Designing a nanobody against an Lrp/AsnC family transcriptional regulator

The target, an Lrp/AsnC family transcriptional regulator from Candidatus Bathyarchaeota: MPIAFVLINAEIGSEGEVLQALRDIEGIEEAYSVYGVYDIVAKVKAESMDKLKDIVTWRIRRLNKVRSTLTMIVIEEMQR

The starting nanobody, numbered sequentially along the chain: EVQLVESGGGLVQAGGSLRLSCVASGIDVGYYPLAWYRQPPGNERDWVATIVGNRLYYADSVKGRFTVSRDNAKNTLYLQMNSLEPEDTATYYCWDWEYDIWGQGTLVTVSS

A model of the two together, with the target as the first chain:
């Protein structure tokens, strides 16, 4: 199943609101508020690349108070 | 500024082949995830294929018939379409994951 990490910048002071709004989005497996150039990192998993695109473009990027995003698509996972 | 320009569309008979091109500027096709979409007349855009690094993903309807490739020296993404069917008639678009940029599209018409 395709996986992406989406780095999210929120409007100042809205980081918590955005983090909570991610809970309502199907396909977000994990999300973390972080300290750095971006405010939030979300792990998104979907059944296909098209479904992954819909989550990122129509759900995440259209959230209220989201200023910008950067999407990194997983090519390979470390095997243990 | 990121731009994507599709070309290579035209009229082709069922069973035929056609190769589409998407020339990128402002991004490097070798590093940025890119996709092909198509919009049949009177319908919404449907996903066709995605390329991410060395991984290729295809819609079930085109698997085995369509192939995505790229030429990094020309900064160009290709869609090779074989065994074309009338249902493949659509405007084909190149799309960029990172900047959410679409090209203008190129029309493919498959006649029976």
């Amino acid at each position: 199943m395709p996986i992406a990490f989406v780095l999210i910048n929120a409007e100042i002071g809205s980081e918590g609101e955005v983090l909570q709004a991610l809970r309502d989005i199907e396909g977000i497996e994990e999300a973390y508020s972080v300290y750095g150039v971006y405010d939030i990192v979300a792990k998104v998993k979907a059944e296909s690349m098209d479904k992954l695109k819909d989550i990122v473009t129509w759900r995440i990027r259209r959230l209220n108070k989201v200023r910008s995003t950067l999407t990194m698509i997983v090519i390979e996972e470390m095997q243990r | 500024e990121v731009q994507l320009v599709e070309s290579g569309g035209g009229l082709v008979q069922a069973g035929g082949s056609l190769r589409l091109s998407c020339v990128a500027s402002g991004i490097d096709v070798g590093y940025y995830p890119l996709a092909w979409y198509r919009q049949p007349p009177g319908n919404e855009r449907d996903w066709v294929a995605t390329i991410v690094g060395n991984r290729l993903y295809y819609a079930d309807s085109v698997k085995g018939r369509f192939t995505v490739s790229r030429d990094n020296a020309k900064n160009t993404l290709y869609l090779q379409m074989n065994s074309l069917e009338p249902e493949d008639t659509a405007t084909y678009y190149c799309w960029d994951w990172e900047y959410d940029i679409w090209g203008q599209g190129t029309l493919v018409t498959v006649s029976s």

Plausible as they may be, all structures and binding effects here are computed predictions, not measurements.

The first candidate makes the CDR3 changes W97Y and E98I, and is predicted to weaken binding. In the starting design, Trp97 lies against the target's Met49, Leu52, Lys53, Val56, Thr71 and Ile73, bridging helix and strand, while Glu98 hydrogen-bonds to the backbone of the target's Thr71. Tyrosine covers less surface, and isoleucine has no polar side chain. Either could matter, but the variant has no reliable pose to inspect.

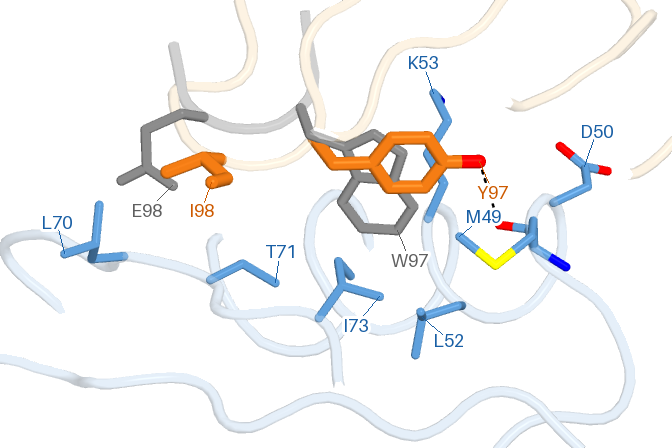
W97Y and E98I near the target's Met49, Lys53 and Thr71, with old side chains gray, new ones orange and target residues blue. Each close-up shows one of several predicted models, with close polar atoms joined by dashes; the text follows the consensus of the predictions, so the two can differ.

Next come P33L, T50V and E98D, which together weaken predicted binding. Pro33 in CDR1 rests on the target's Ile73, and Thr50 in CDR2 on its Met49. The new residues keep these spots hydrophobic, but aspartate is one carbon shorter than Glu98 and may not reach the strand. With no dependable model of the complex, that remains a guess.

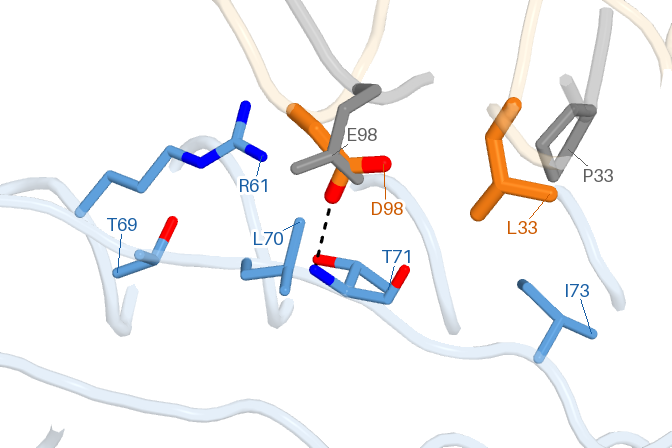
E98D and P33L beside the target's Arg61, Thr71 and Ile73.

With R55I, Y57L and D100T, binding is predicted to weaken. In CDR2, Arg55 lies along the target's loop residue Ile75 and hydrogen-bonds to its backbone, and Tyr57 covers the target's Met49. Asp100 in CDR3 only grazes the target. The changes remove a hydrogen-bond donor and an aromatic face, and the binder is no longer placed with confidence.

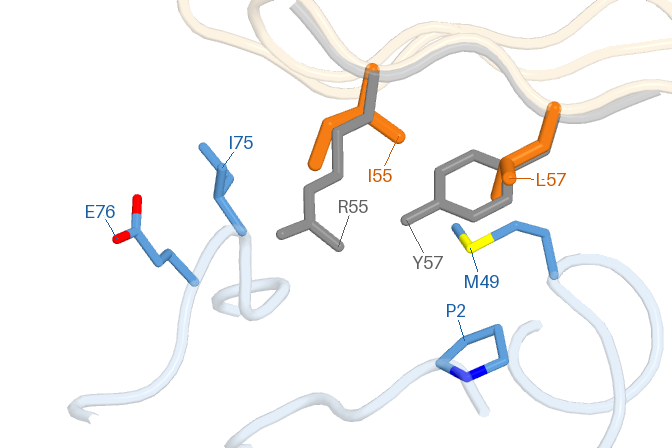
Y57L and R55I, laid onto the earlier design's pose, near the target's Met49 and Ile75.

The pair T50K and D100V also lowers predicted affinity. Lysine brings a long, charged chain to a spot beside the target's nonpolar Met49, and valine removes an acid near its Arg61. Both are plausible costs, though no trustworthy pose emerges to confirm them.

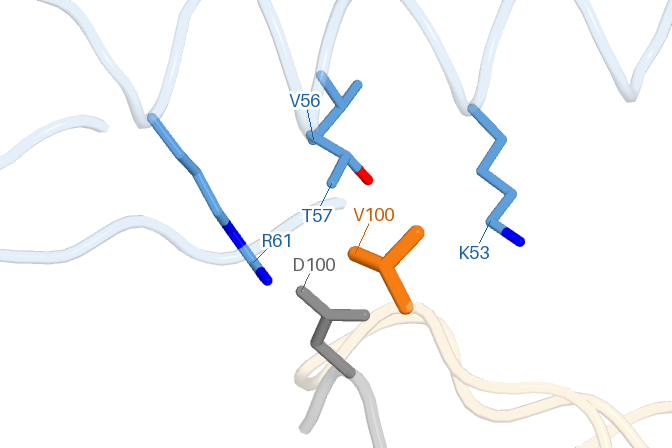
D100V near the target's Lys53, Thr57 and Arg61.

A candidate with P33T, E98F and D100T is predicted to bind more weakly. Threonine adds a hydroxyl beside the target's Ile73, and phenylalanine cannot make the side-chain hydrogen bond of Glu98. CDR3 also loses two negative charges near a basic stretch of the target. The resulting placement is uncertain.

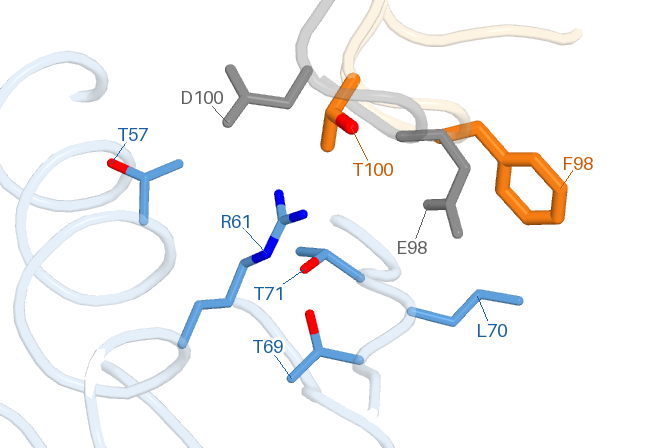
E98F and D100T near the target's Thr57, Arg61 and Thr71.

Changing two CDR2 residues, R55N and Y57N, is expected to weaken binding. Asparagine is short and polar, so it probably offers the target's Ile75 and Met49 less nonpolar surface than the arginine stem and tyrosine ring do. The model settles on no clear arrangement.

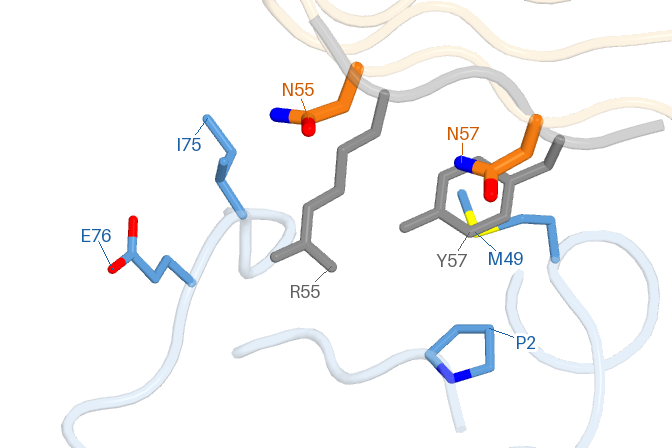
R55N and Y57N beside the target's Met49 and Ile75.

Three tyrosines enter with V52Y, G53Y and E98Y, and predicted binding weakens. The binder's Val52 sits against the target's Ile73 and Ile75, whereas its Gly53 makes no lasting contact. Large rings may crowd this region, and the acid at 98 is gone again, but without a credible pose the causes cannot be separated.

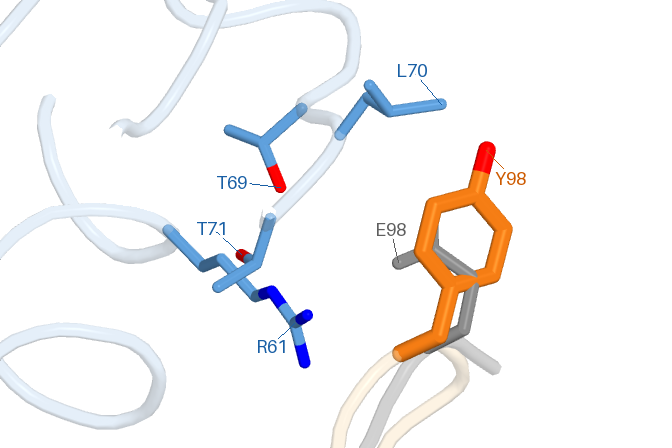
E98Y near the target's Arg61, Leu70 and Thr71.

The combination G53D, Y57W and D100T leaves predicted binding about the same. The new Asp53 touches the target's Ile75, Trp57 covers its Met49 as tyrosine did, and Thr100 stays marginal. Glu98 loses its bond to the target's Thr71 backbone. Another aromatic thus seems acceptable at 57, though gains and losses may be cancelling. The starting design remains the running best.

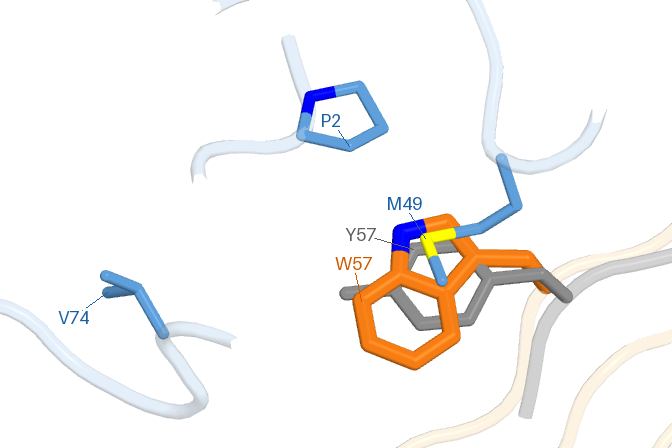
Y57W beside the target's Pro2, Met49 and Val74.

For V52L, R55E and W95T, the prediction is weaker binding. Trp95 in CDR3 leans on the target's helix at Lys53 and Thr57, and threonine offers far less surface. Glutamate at 55 reverses the charge and cannot donate a hydrogen bond to the target's Ile75 backbone, while leucine adds bulk at 52. The variant's position on the target is unresolved.

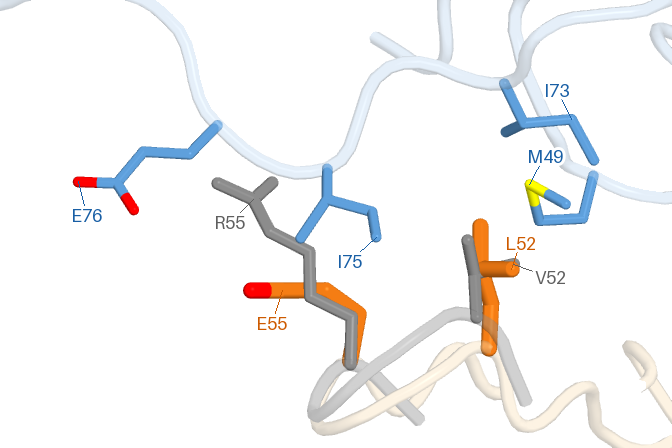
V52L and R55E near the target's Ile73, Ile75 and Glu76.

Together, R55F, Y57I and E98D are predicted to weaken binding. Phenylalanine could still lie against the target's Ile75, but the ring over its Met49 is removed and the acid facing its strand is shortened. No firm pose results, so none of the three can be singled out.

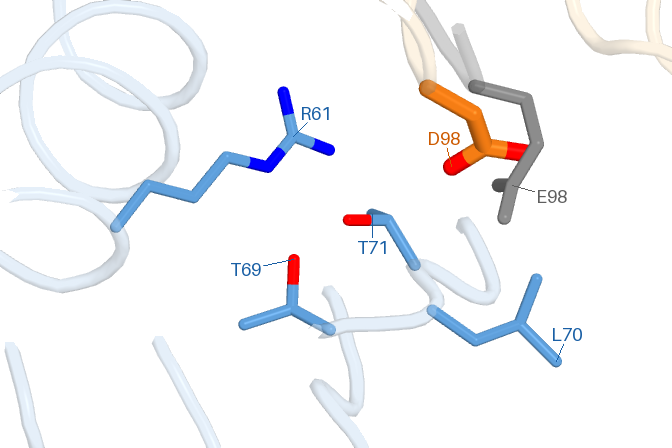
E98D near the target's Arg61, Leu70 and Thr71.

The next candidate carries P33I and Y99H, and is predicted to strengthen binding greatly. Ile33 meets the target's Ile73 as proline did, and position 99 in CDR3 has no stable contact before or after. The gains appear elsewhere: Trp97 hydrogen-bonds to the target's Thr71, and Glu98 forms a salt bridge with its Arg61. The changes may let the loops seat better, although their shares are unknown. Both are carried forward in the new running best.

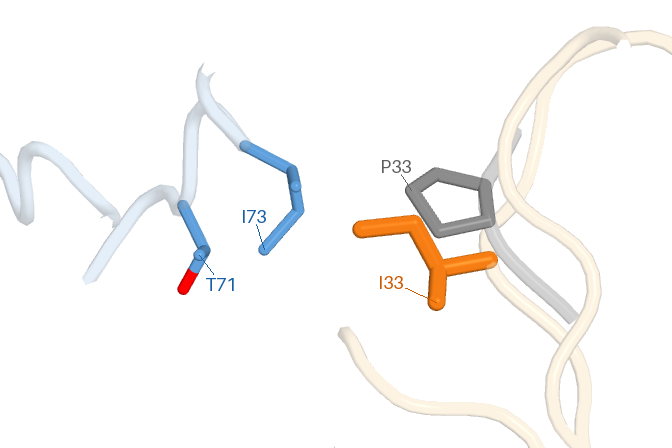
P33I beside the target's Thr71 and Ile73.

On this background, I33F, W97N and E98Q weaken predicted binding sharply. Asparagine gives up most of the broad surface of Trp97, neutral glutamine cannot form the salt bridge to the target's Arg61, and phenylalanine adds bulk by its Ile73. With several central contacts disturbed at once, no reliable pose is found.

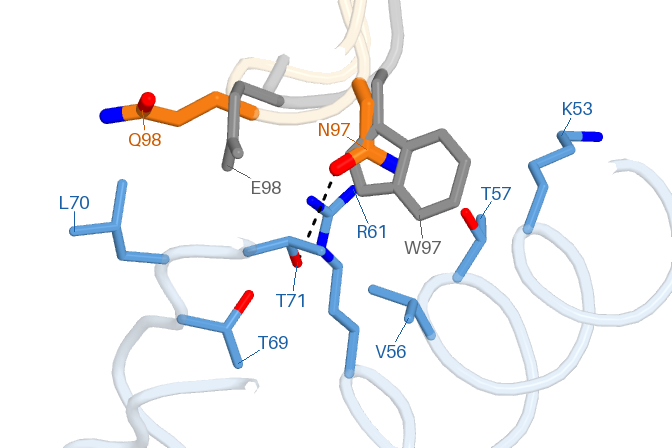
W97N and E98Q near the target's Lys53, Arg61 and Thr71.

The changes I33L, Y57V and D100G are predicted to weaken binding substantially. Leucine branches differently from isoleucine against the target's Ile73, valine offers its Met49 much less cover than a ring, and glycine may loosen CDR3. These are inferences from chemistry, since the placement is doubtful.

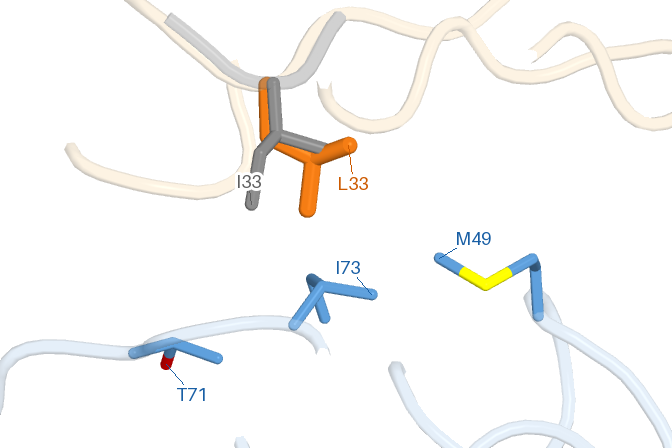
I33L, laid onto the earlier design's pose, near the target's Met49, Thr71 and Ile73.

With T50F and D100Q, predicted binding is weaker. Both new residues add contacts: Phe50 reaches the target's Asp50 as well as Met49, and Gln100 meets its Thr57. However, the binder's Trp47 leaves Met49, Trp95 leaves Thr57, and the Trp97 backbone loses its bond to the target's Arg61. The binder's Asp46 also approaches the like-charged Asp50. Added bulk seems to displace neighbors, so local gains can cost more elsewhere.

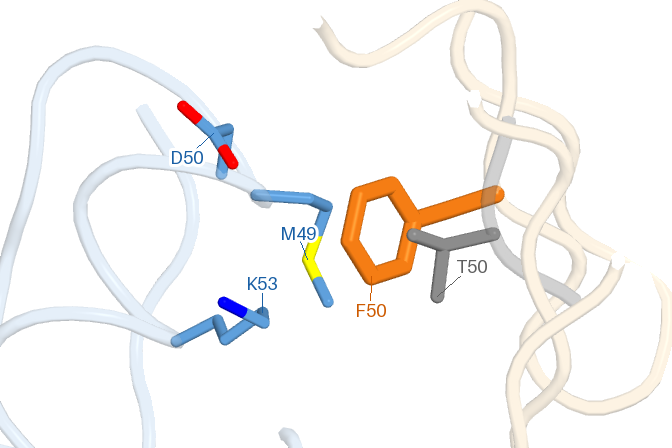
T50F beside the target's Met49, Asp50 and Lys53.

Pairing G30E with R55F is predicted to strengthen binding. Position 30 in CDR1 has no persistent target contact with either residue. Phe55 still lies on the target's Ile75 but gives up the backbone hydrogen bond, which is evidently not indispensable. The contacts do not explain the gain. This candidate becomes the running best, with both changes.

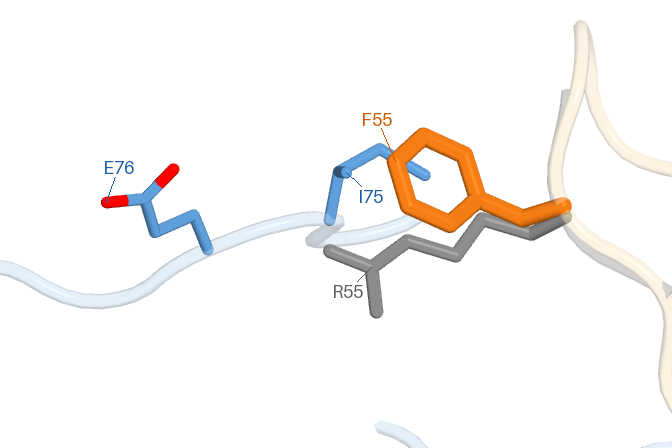
R55F beside the target's Ile75 and Glu76.

Then F55R, L56I and W95L are made together, and predicted binding strengthens. Arg55 regains its bond to the target's Ile75 backbone, and position 56 stays off the interface. Leu95 keeps contact with the target's Lys53 but not Thr57. Trp97 now hydrogen-bonds to the target's Met49 backbone, the backbone bond to its Arg61 passes from Trp97 to Glu98, and Trp47 reaches its Ser48. In exchange, Tyr37 leaves the target's Lys53 and Trp97 leaves its Val56. The smaller residue at 95 may let CDR3 resettle, though it is not tested alone. All three changes pass into the running best.

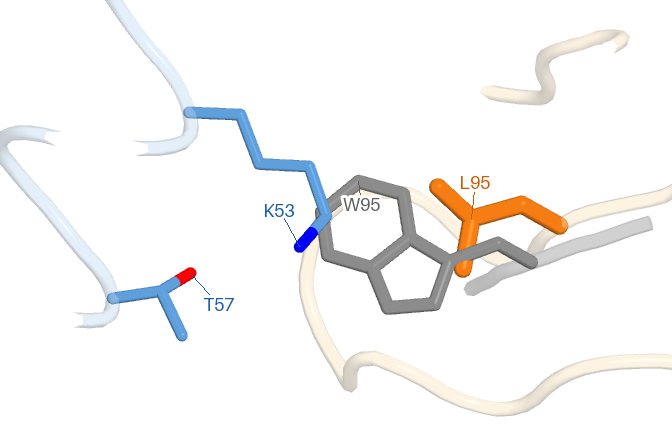
W95L beside the target's Lys53 and Thr57.

Restoring three starting residues with I33P, L95W and H99Y is predicted to weaken binding greatly. Pro33 still touches the target's Ile73, and Trp95 regains its Thr57. Some other early contacts return too, but Trp97 loses its bond to the target's Met49 backbone and Glu98 its salt bridge with Arg61. Ile33, Leu95 and His99 appear, as a group, to support these polar contacts.

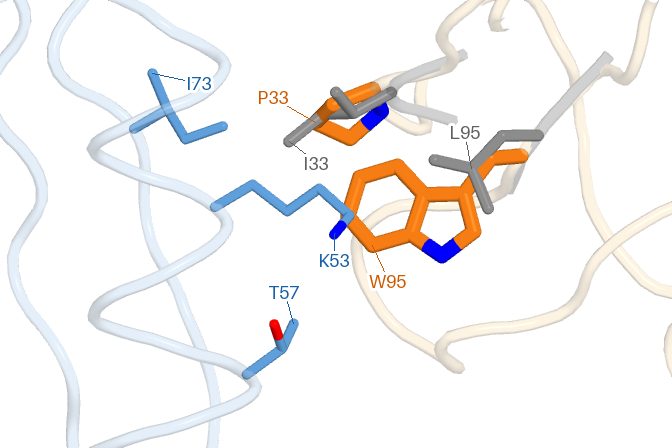
L95W and I33P near the target's Lys53, Thr57 and Ile73.

A candidate with T50A, R55K and W97F shows a large drop in predicted affinity. Alanine offers the target's Met49 less surface, and lysine keeps the charge at 55 but alters its hydrogen-bonding geometry. Phenylalanine is smaller than Trp97 and lacks the indole NH, the likely donor to the Met49 backbone. No convincing pose remains to tell these effects apart.

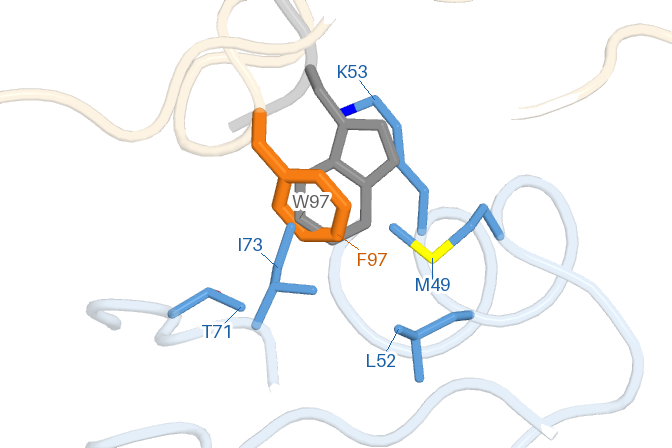
W97F among the target's Met49, Leu52, Lys53, Thr71 and Ile73.

The best design overall carries G30E, P33I, L56I, W95L and Y99H. Its interface is modelled with confidence, and it is predicted to bind far more strongly than the start.

Its sequence: EVQLVESGGGLVQAGGSLRLSCVASGIDVEYYILAWYRQPPGNERDWVATIVGNRIYYADSVKGRFTVSRDNAKNTLYLQMNSLEPEDTATYYCLDWEHDIWGQGTLVTVSS

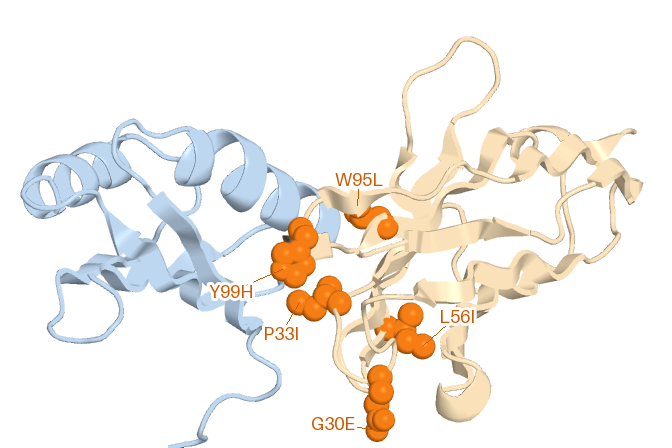
The final complex, with the target pale blue, the binder pale orange and side chains that differ from the start as orange spheres.

The predictions favor a binder that spans the target's helix and strand with tryptophan at 97, covering Met49, Leu52, Lys53, Thr71 and Ile73. Beside it they favor glutamate at 98, pairing with the target's Arg61 and hydrogen-bonding to its Thr71. Every candidate that replaces either residue is predicted to bind more weakly, though always with other changes present.

Around this core, the favored design sets Ile33 and Val52 against the target's Ile73, and a compact Thr50 and an aromatic at 57 against its Met49. Position 55 suits a side chain that can lie along the target's Ile75, with arginine adding a hydrogen bond. Leu95 and Asp100 meet the target's Lys53 through packing and a salt bridge, while framework residues Tyr37 and Trp47 engage its Asp50. Glu30, Ile56 and His99 come along without direct contacts, and their individual worth is unknown. The predictions argue for avoiding a smaller residue at 97, a shortened or neutral one at 98, loss of the ring at 57 and large side chains at 50.